Target, a DUF5333 domain-containing protein from Rhodobacterales: MRRPIRHIAGAVLATLLGAGAGPAAASQDLPPLTENDHVWNSLLSASVGDAIQRKCPTISPRLFRAFRAAKDLERHALSLGYNPAQIEAFLDSSANKARMKAERDAYLAANGVSKDDPESYCRLGREEIARNTLTGSLLRETR

Starting binder, a nanobody of 113 residues: DVQLQASGGGSVQAGGSLRLSCVASQNIYGFIVVGWYRQVPGSQRERVALIKGDKIFYAGSVEGRFTISRDNAKNSIYLQMNNLKPEDSAVYYCRAANFFSYWGQGTQVTVSS

A model of the two together, with the target as the first chain:
């Protein structure tokens, strides 16, 4: 007769803290979310996609994918220890929006986009879709 | 450079109605979330009504009395507020978000008993 054997993996947490004289527990402040490359570059890709879909009449946003990407990014920031108030402040910041606009505009210009030429946005949008970049994954051609 | 302008606030007696409007400087169909929030001085801003994709959410305190809608052709978001109560008195803000959030300047609603 065989009984199931339960193996209990005991994690021995041997945390010995020196009494009172420890370094003032460096509750290190988390770095600004602007310094998180994954967070910032994901937002930049989304911002480029937003500019494309607003200017190109034959490209539309994939709103379900955009919503899911936003939720995944929020979950990622929470998993790193940022609280909802910090995430909200980061996304509401006029300084962060201004920097994002500047970097988005620089990306668009570097890729041959002209503000007065909607077709230049369409061309970039088709290239991003074809290469399946993060930007392109949030877009679809609606021809 | 998204700008939102909220309007339609005012003073009304309890039981009355108001319609808030929010006009965006750019088309609103590209935003993931659009909606209305409210705030009384000294309190945090609370969600009132949101459109998230094809779903609509209301705060429990306003459900059945308030109706949110959008008109993509007019780049506008509306809040029809019926059967207003003194507890509904607040500054009402519209919001649109795709990842970053954009807020209107607010419009005051005052409901007298």
């Amino acid at each position: 007769m065989r009984r199931p054997i339960r193996h209990i993996a005991g994690a021995v947490l041997a945390t010995l803290l020196g009494a009172g004289a420890g370094p003032a527990a460096a509750s290190q402040d988390l770095p600004p979310l602007t310094e998180n490359d994954h967070v910032w570059n994901s937002l930049l890709s989304a911002s480029v996609g937003d500019a494309i879909q607003r200017k190109c009449p034959t490209i539309s946003p994939r709103l379900f994918r955009a919503f899911r990407a936003a939720k995944d990014l929020e979950r990622h920031a929470l998993s790193l220890g940022y609280n909802p108030a910090q995430i909200e402040a980061f996304l509401d910041s006029s300084a962060n929006k201004a920097r994002m606009k500047a970097e988005r505009d620089a990306y668009l210009a570097a890729n041959g986009v002209s503000k007065d030429d909607p077709e230049s946005y369409c061309r970039l949008g088709r290239e991003e879709i074809a290469r399946n970049t993060l930007t392109g994954s949030l877009l679809r051609e609606t021809r | 450079d998204v700008q939102l302008q909220a309007s339609g606030g005012g003073s009304v007696q309890a039981g009355g109605s108001l319609r808030l409007s929010c006009v965006a400087s750019q088309n609103i169909y590209g935003f993931i979330v659009v909606g209305w929030y409210r705030q009384v001085p000294g309190s945090q801003r609370e969600r009132v009504a949101l459109i998230k994709g094809d779903k609509i959410f209301y705060a429990g305190s306003v459900e059945g009395r308030f109706t949110i809608s959008r008109d993509n052709a007019k780049n506008s978001i509306y809040l029809q507020m019926n059967n207003l109560k003194p507890e509904d008195s607040a500054v009402y803000y519209c919001r649109a978000a795709n990842f970053f959030s954009y807020w209107g300047q607010g419009t005051q609603v005052t409901v007298s008993s």

The site is mostly helical. The binder's CDR3 loop lies against target Leu43, Ala46, Ala69 and Ala70 and reaches across to Leu91 and Lys97, while CDR1 meets target Arg54, Ala66 and Phe67. Residues are numbered sequentially along each chain, with no antibody numbering scheme.

Every structure here is modelled, and every verdict on binding is a prediction drawn from the modelled interface, with nothing measured. Each mutant carries one mutation in the binder and is compared with the baseline, the best design up to that point.

## Mutant 1: p.Phe99Trp

Problem: Binder Phe99, in CDR3, rests on target Leu43, Ala46, Ala69 and Ala70. What is your verdict on p.Phe99Trp: a help, a hindrance or neither?

Solution: A predicted help, and the mutant becomes the baseline. Tryptophan keeps those contacts, adds target Ser42 and Leu73, and hydrogen-bonds to the Ala66 backbone. The pose shifts, bringing binder Tyr29 onto target Pro61. The larger ring probably fills more of the space left by the small alanines.

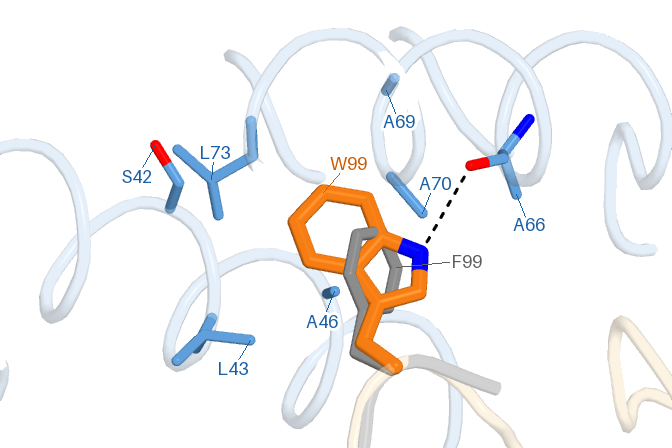
The mutation p.Phe99Trp, with the old side chain in gray, the new one in orange and target residues, including Leu43, Ala66 and Leu73, in blue. Dashes in these pictures mark polar contacts in a single prediction; the text goes by what most predictions agree on, which may be fewer bonds.

## Mutant 2: p.Asn98Asp

Problem: Binder Asn98, in CDR3, hydrogen-bonds to target Asp50. Sort p.Asn98Asp into one of three bins: stronger binder, weaker binder or no change.

Solution: A much weaker binder, by prediction. The mutant finds no reliable pose, so its contacts cannot be read. Presumably, trading a hydrogen-bond donor for a negative charge sets up repulsion with Asp50.

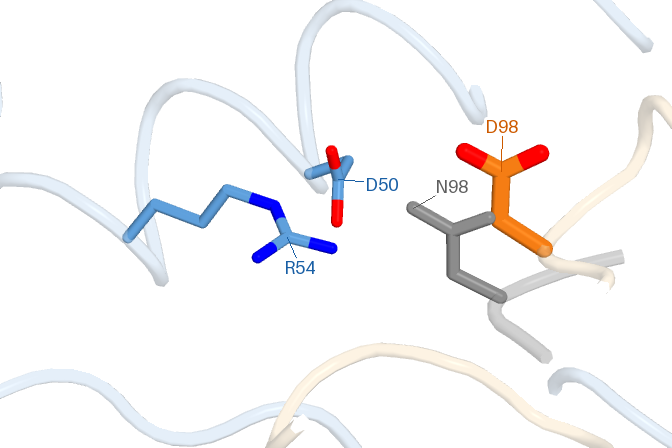
The mutation p.Asn98Asp with target Asp50 and Arg54.

## Mutant 3: p.Lys52Glu

Problem: Binder Lys52, in CDR2, lies against target Phe67. Is it true that p.Lys52Glu would leave binding unaffected?

Solution: No, binding is expected to rise, and this mutant is the new baseline. Glutamate touches the same ring, so the contacts alone do not explain the gain. A negative charge may suit the neighbourhood of target Lys71.

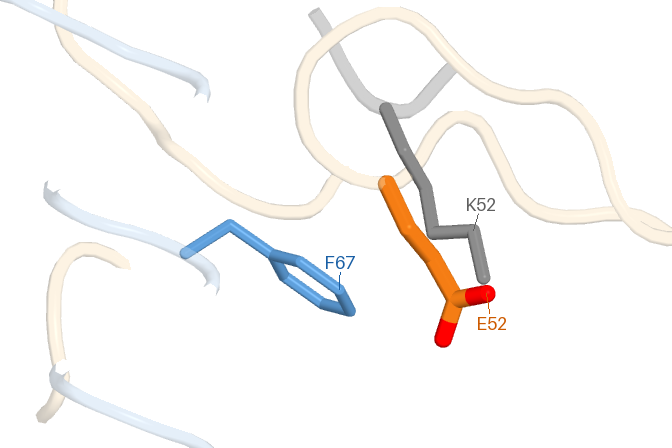
The mutation p.Lys52Glu beside target Phe67.

## Mutant 4: p.Lys55Gln

Problem: Binder Lys55, also in CDR2, has no lasting contact with the target. How is binding affected by p.Lys55Gln?

Solution: Positively, in the model, so the mutation is carried forward. Glutamine makes no lasting contact either. Removing another positive charge might help at a distance, but that is a guess.

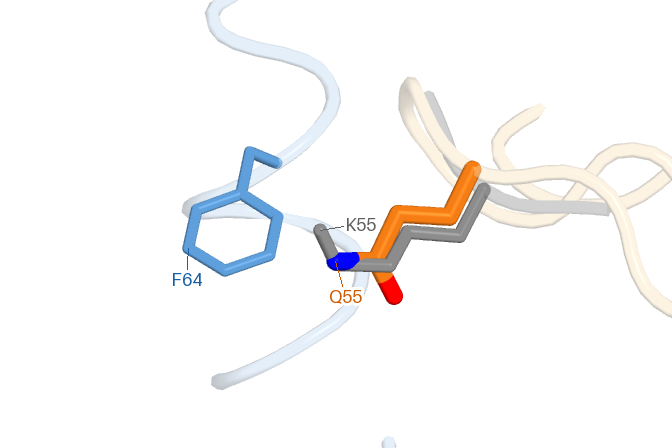
The mutation p.Lys55Gln with target Phe64.

## Mutant 5: p.Trp99Val

Problem: Binder Trp99 covers target Ser42, Leu43, Ala46, Ala69, Ala70 and Leu73. Predict the consequence of p.Trp99Val for target engagement.

Solution: Probably weaker engagement, so tryptophan stays. Valine reaches only target Leu43, Ala46 and Ser47. Being hydrophobic seems insufficient here without the size to span the patch.

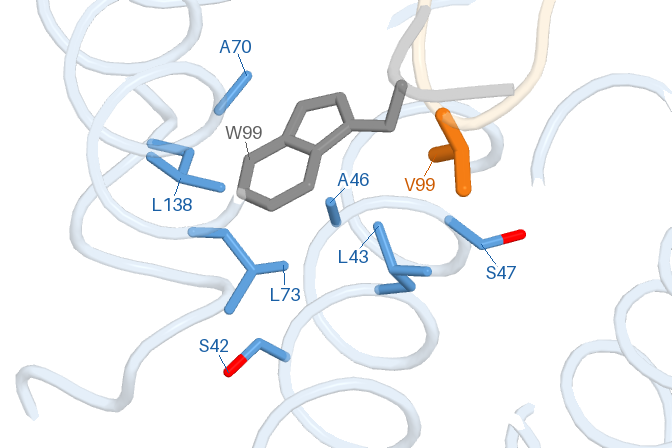
The mutation p.Trp99Val among target residues including Leu43, Ala46, Ser47 and Leu73.

## Mutant 6: p.Glu52Asp

Problem: Binder Glu52 leans on target Phe67. Determine whether binding rises after p.Glu52Asp.

Solution: No, predicted binding falls sharply. Aspartate forms a salt bridge with target Lys71 but leaves Phe67. As the pose shifts, binder Val33 also loses Phe67, and binder Asn98 loses target Asp50. The shorter side chain apparently cannot supply both charge and packing.

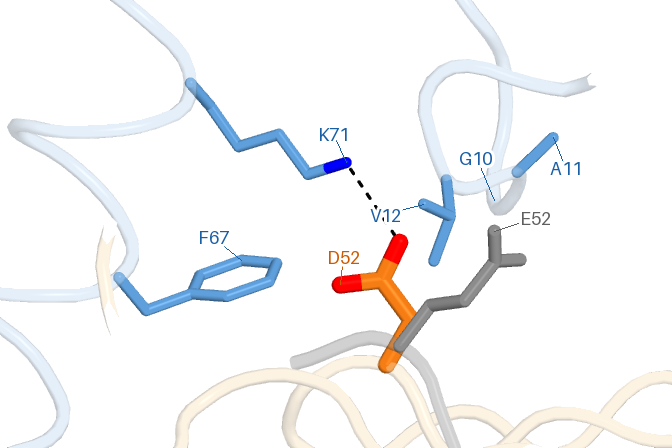
The mutation p.Glu52Asp near target Phe67 and Lys71, with the earlier binder overlaid on the mutant's pose.

## Mutant 7: p.Ile32Leu

Problem: Binder Ile32, in CDR1, sits against target Ala66 and Phe67. Would you call p.Ile32Leu a help, a hindrance or neither?

Solution: A hindrance, the model suggests. Leucine touches the same pair, but binder Val33 loses Phe67 and binder Trp99 loses target Ser42, while other CDR1 contacts appear. The two side chains differ only in branching, so shape probably matters here.

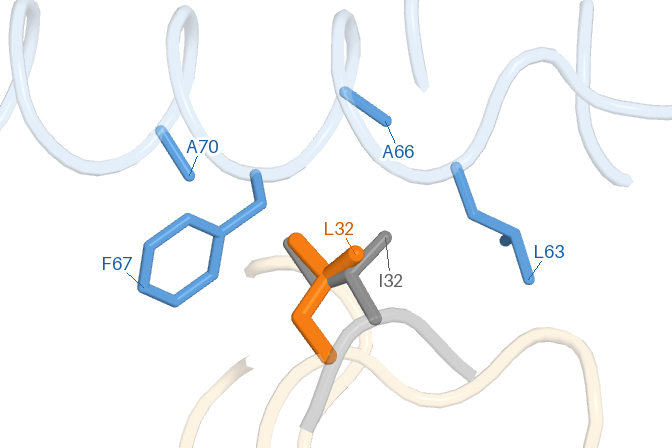
The mutation p.Ile32Leu with target Leu63, Ala66, Phe67 and Ala70.

## Mutant 8: p.Phe31Glu

Problem: Binder Phe31, in CDR1, only grazes target Arg54 and Leu63 in the baseline. Which bin suits p.Phe31Glu: stronger, weaker or unchanged?

Solution: Far weaker, as computed. Glutamate makes a salt bridge with Arg54, yet the pose shifts and binder Val33 comes off target Phe67. The aromatic ring may support the loop more than its light contacts suggest.

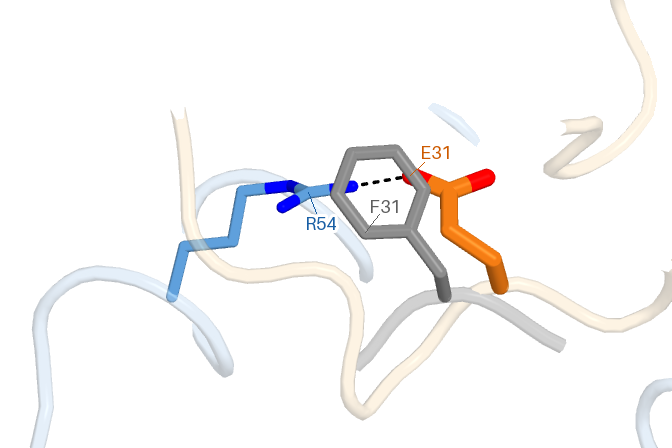
The mutation p.Phe31Glu beside target Arg54.

## Mutant 9: p.Ile32Gln

Problem: Binder Ile32 contacts target Ala66 and Phe67. Would p.Ile32Gln leave binding as it is?

Solution: No, it is predicted to drop steeply. Glutamine keeps Phe67 but misses Ala66. The altered pose pairs binder Glu52 with target Lys71, while binder Val33 loses Phe67 and binder Asn98 loses target Asp50. A polar amide likely fits this nonpolar spot poorly.

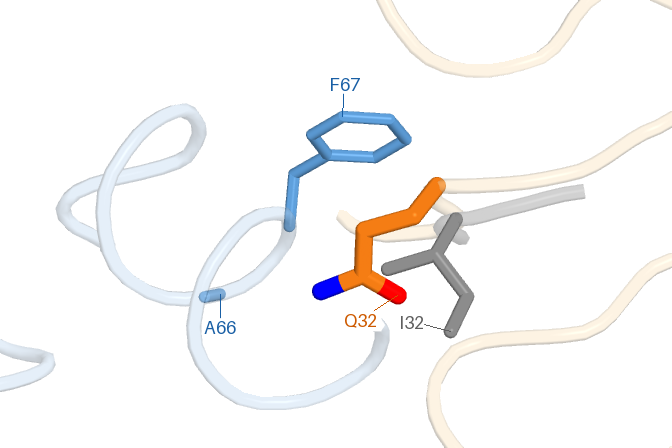
The mutation p.Ile32Gln at target Ala66 and Phe67, with the earlier binder overlaid on the mutant's pose.

## Mutant 10: p.Glu52Leu

Problem: Binder Glu52 rests against the ring of target Phe67. How does p.Glu52Leu affect binding?

Solution: Negatively, according to the prediction. Leucine still touches Phe67, but the pose shifts, taking binder Val33 off that ring and bringing binder Tyr37 to target Leu17. Packing alone seems not to replace what glutamate's charge provides.

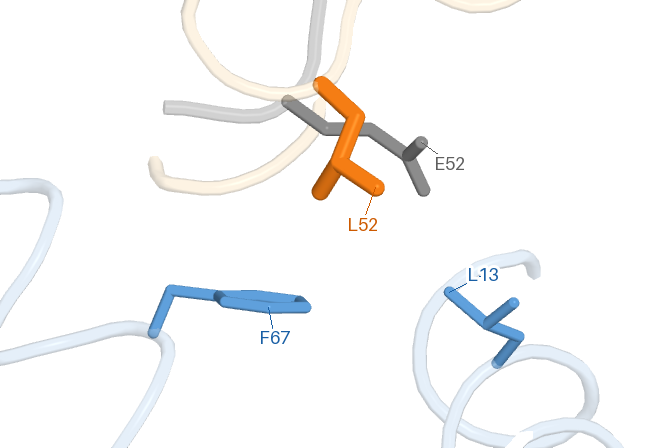
The mutation p.Glu52Leu with target Leu13 and Phe67.

## Mutant 11: p.Glu52Arg

Problem: Again, binder Glu52 has target Phe67 as its partner. What do you predict p.Glu52Arg does to engagement?

Solution: Probably much weaker engagement. Arginine touches Phe67, but binder Val33 no longer does. With lysine also trailing glutamate, a positive charge looks unwelcome here, perhaps because of target Lys71.

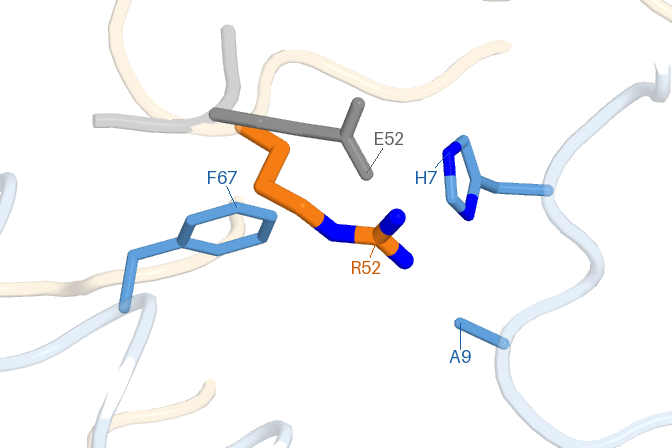
The mutation p.Glu52Arg with target His7, Ala9 and Phe67.

## Mutant 12: p.Asn27Trp

Problem: Binder Asn27, in CDR1, hydrogen-bonds through its backbone to target Arg54. Determine whether binding rises with p.Asn27Trp.

Solution: No, it falls a long way in the model. Tryptophan merely brushes target Gln53 and Arg54, the backbone bond disappears, and the shifted pose separates binder Val33 from target Phe67. The bulky ring may keep the loop from settling against Arg54.

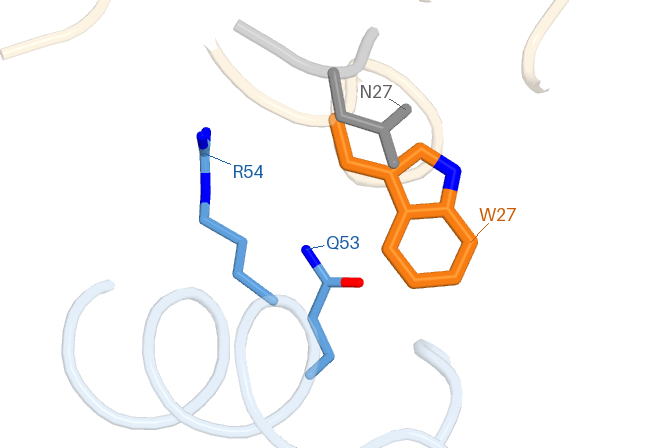
The mutation p.Asn27Trp beside target Gln53 and Arg54.

## Mutant 13: p.Asn98His

Problem: Binder Asn98 has its hydrogen bond to target Asp50. What is your verdict on p.Asn98His: help, hindrance or neither?

Solution: A large predicted hindrance. Histidine makes only glancing contact with target Asp50 and Ala66. The pose moves, costing binder Asn27 its bond to target Arg54 and binder Val33 its contact with target Phe67. Histidine can donate a hydrogen bond, but its ring presumably has the wrong geometry for this one.

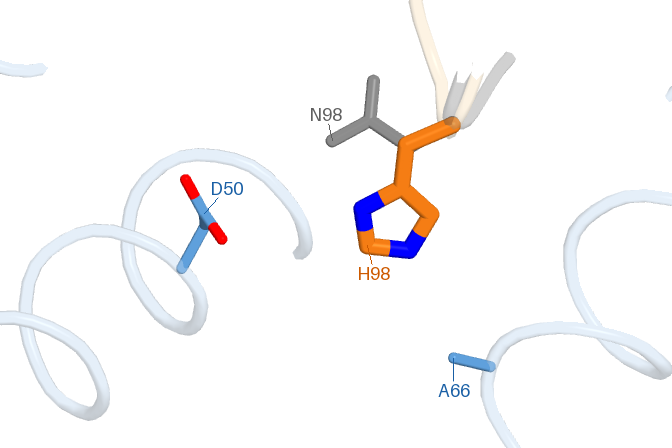
The mutation p.Asn98His near target Asp50 and Ala66, with the earlier binder overlaid on the mutant's pose.

## Mutant 14: p.Ala97Leu

Problem: Binder Ala97, in CDR3, makes no consistent contact with the target. Sort p.Ala97Leu: stronger binder, weaker binder or no change?

Solution: A much stronger binder, as predicted, and the new baseline. Leucine itself only skims target Leu91. Nearby, binder Ser101 gains a hydrogen bond to target Glu88, and binder Trp99 trades target Ser42 and Leu73 for packing against Ala66 and Leu138. The benefit is probably indirect, with the added nonpolar bulk seating CDR3 better.

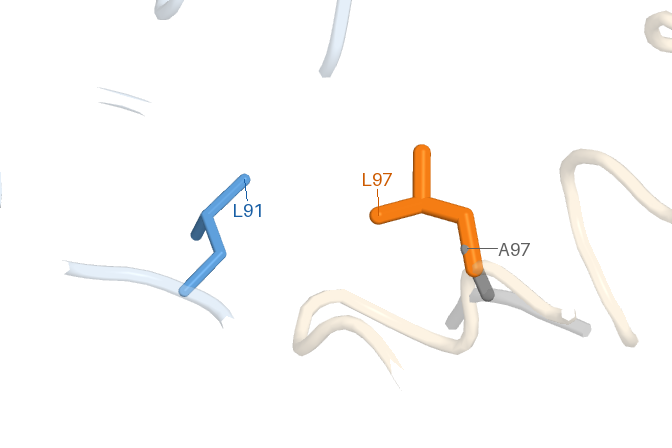
The mutation p.Ala97Leu beside target Leu91.

## Mutant 15: p.Asn27Gln

Problem: The backbone of binder Asn27 bonds to target Arg54. Is it true that p.Asn27Gln would leave binding unaffected?

Solution: Yes, predicted binding is essentially unaffected, and the baseline keeps asparagine. The pose shifts, but glutamine preserves the bond. A backbone interaction can evidently survive a modest change of side chain, though it did not survive tryptophan.

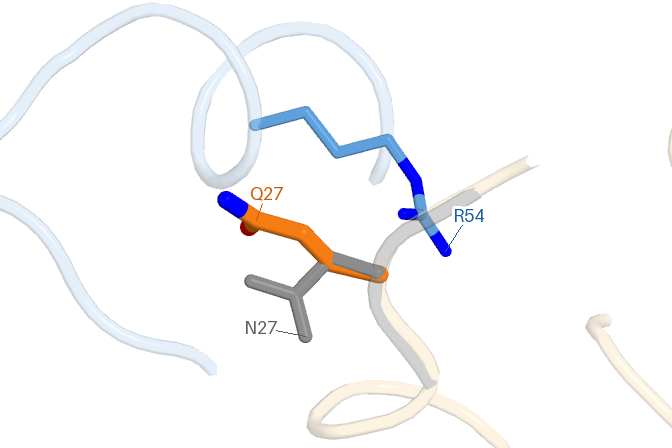
The mutation p.Asn27Gln at target Arg54, with the earlier binder overlaid on the mutant's pose.

## Mutant 16: p.Asn98Gly

Problem: Binder Asn98 remains bonded to target Asp50. How is binding affected by p.Asn98Gly?

Solution: Very negatively, by computation. Glycine has no stable contact, and in the shifted pose binder Ser101 and Trp103 both lose their bonds to target Glu88. New salt bridges to target Lys71 and Arg104 do not compensate. Like the aspartate and histidine mutants, this suggests that the Asp50 bond anchors CDR3.

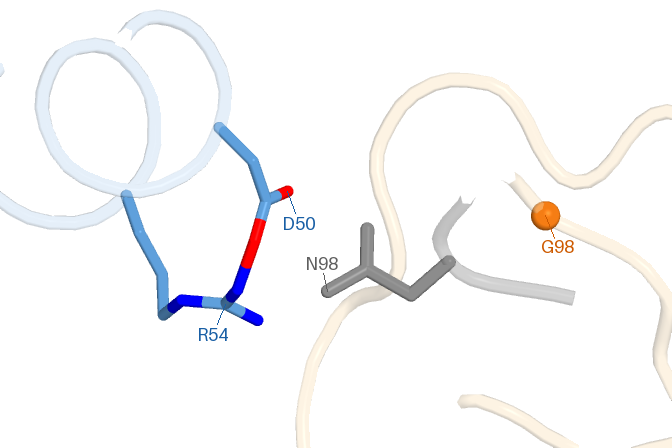
The mutation p.Asn98Gly with target Asp50 and Arg54.

## Mutant 17: p.Leu97Arg

Problem: Binder Leu97 lightly touches target Leu91. Predict what p.Leu97Arg means for target engagement.

Solution: Probably far weaker engagement. Arginine makes fuller contact with Leu91, but binder Asn98 loses target Asp50 and binder Val33 loses target Phe67. A long, charged side chain likely disturbs the loop arrangement that leucine supports.

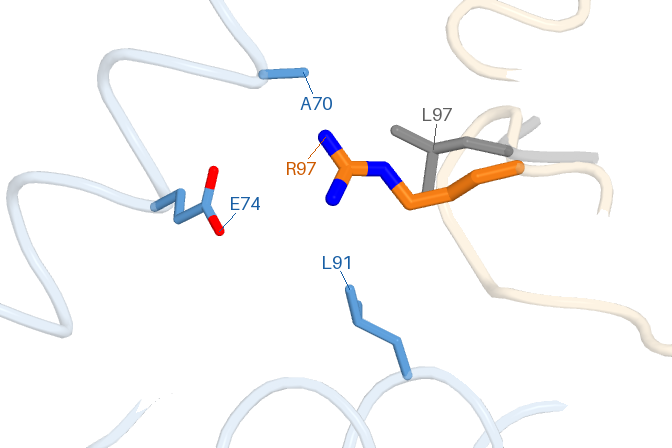
The mutation p.Leu97Arg with target Ala70, Glu74 and Leu91.

## Mutant 18: p.Ile32Arg

Problem: Binder Ile32 now nestles against target Ala66, Phe67 and Ala70. Does binding rise after p.Ile32Arg?

Solution: No, it is predicted to fall heavily. Arginine leaves both alanines, lies along target Phe67 and Lys71, and forms a salt bridge with Glu74. The pose shifts, and binder Asn27, Tyr29 and Val33 all lose contacts. The ion pair seems a poor exchange for isoleucine's close fit.

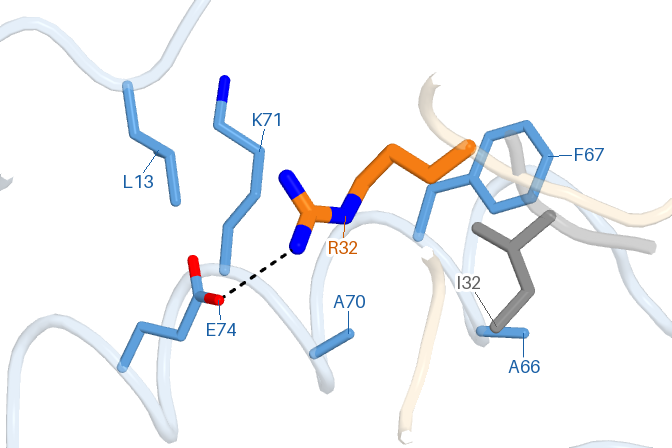
The mutation p.Ile32Arg among target residues including Ala66, Phe67, Lys71 and Glu74.

## The resulting design

The best design is mutant 14, which carries p.Lys52Glu, p.Lys55Gln, p.Ala97Leu and p.Phe99Trp. It is predicted to bind far better than the starting nanobody, and its interface is modelled with confidence.

Final binder: DVQLQASGGGSVQAGGSLRLSCVASQNIYGFIVVGWYRQVPGSQRERVALIEGDQIFYAGSVEGRFTISRDNAKNSIYLQMNNLKPEDSAVYYCRALNWFSYWGQGTQVTVSS

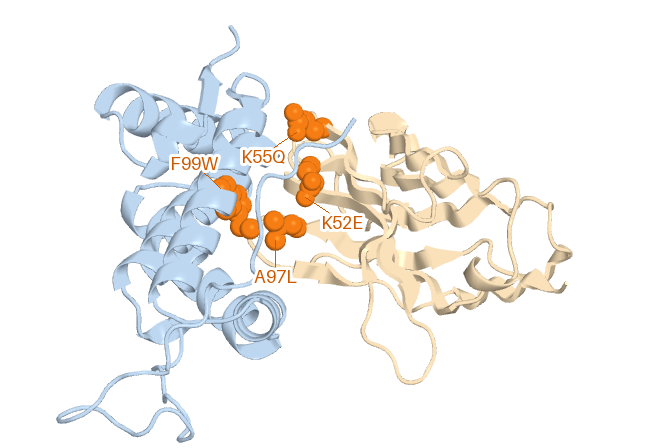
The whole final complex, with the target in pale blue, the binder in pale orange and the side chains that differ from the start as orange spheres.

What does this target want from a binder? In CDR3, the predictions favor a large aromatic at position 99 over target Leu43 and the surrounding alanines, asparagine at 98 to bond with target Asp50, and nonpolar leucine at 97. Binder Phe100 lies against target Leu43, Leu91 and Met100, while binder Arg95, Ser101 and Trp103 engage target Glu88, though these positions were never varied.

Around target Phe67, the predictions favor isoleucine at binder position 32 and glutamate at 52, which offers both reach and negative charge. They also prefer phenylalanine to glutamate at 31, glutamine to lysine at 55, and either amide at 27, where the backbone meets target Arg54.

They argue against a small residue at 99, a bulky ring at 27, positive charge at 32, 52 or 97, and giving up the Asp50 bond. They also warn against trading packing for a salt bridge: several mutants gain one and still fare much worse in the model, and most of the weaker mutants pull binder Val33 off target Phe67.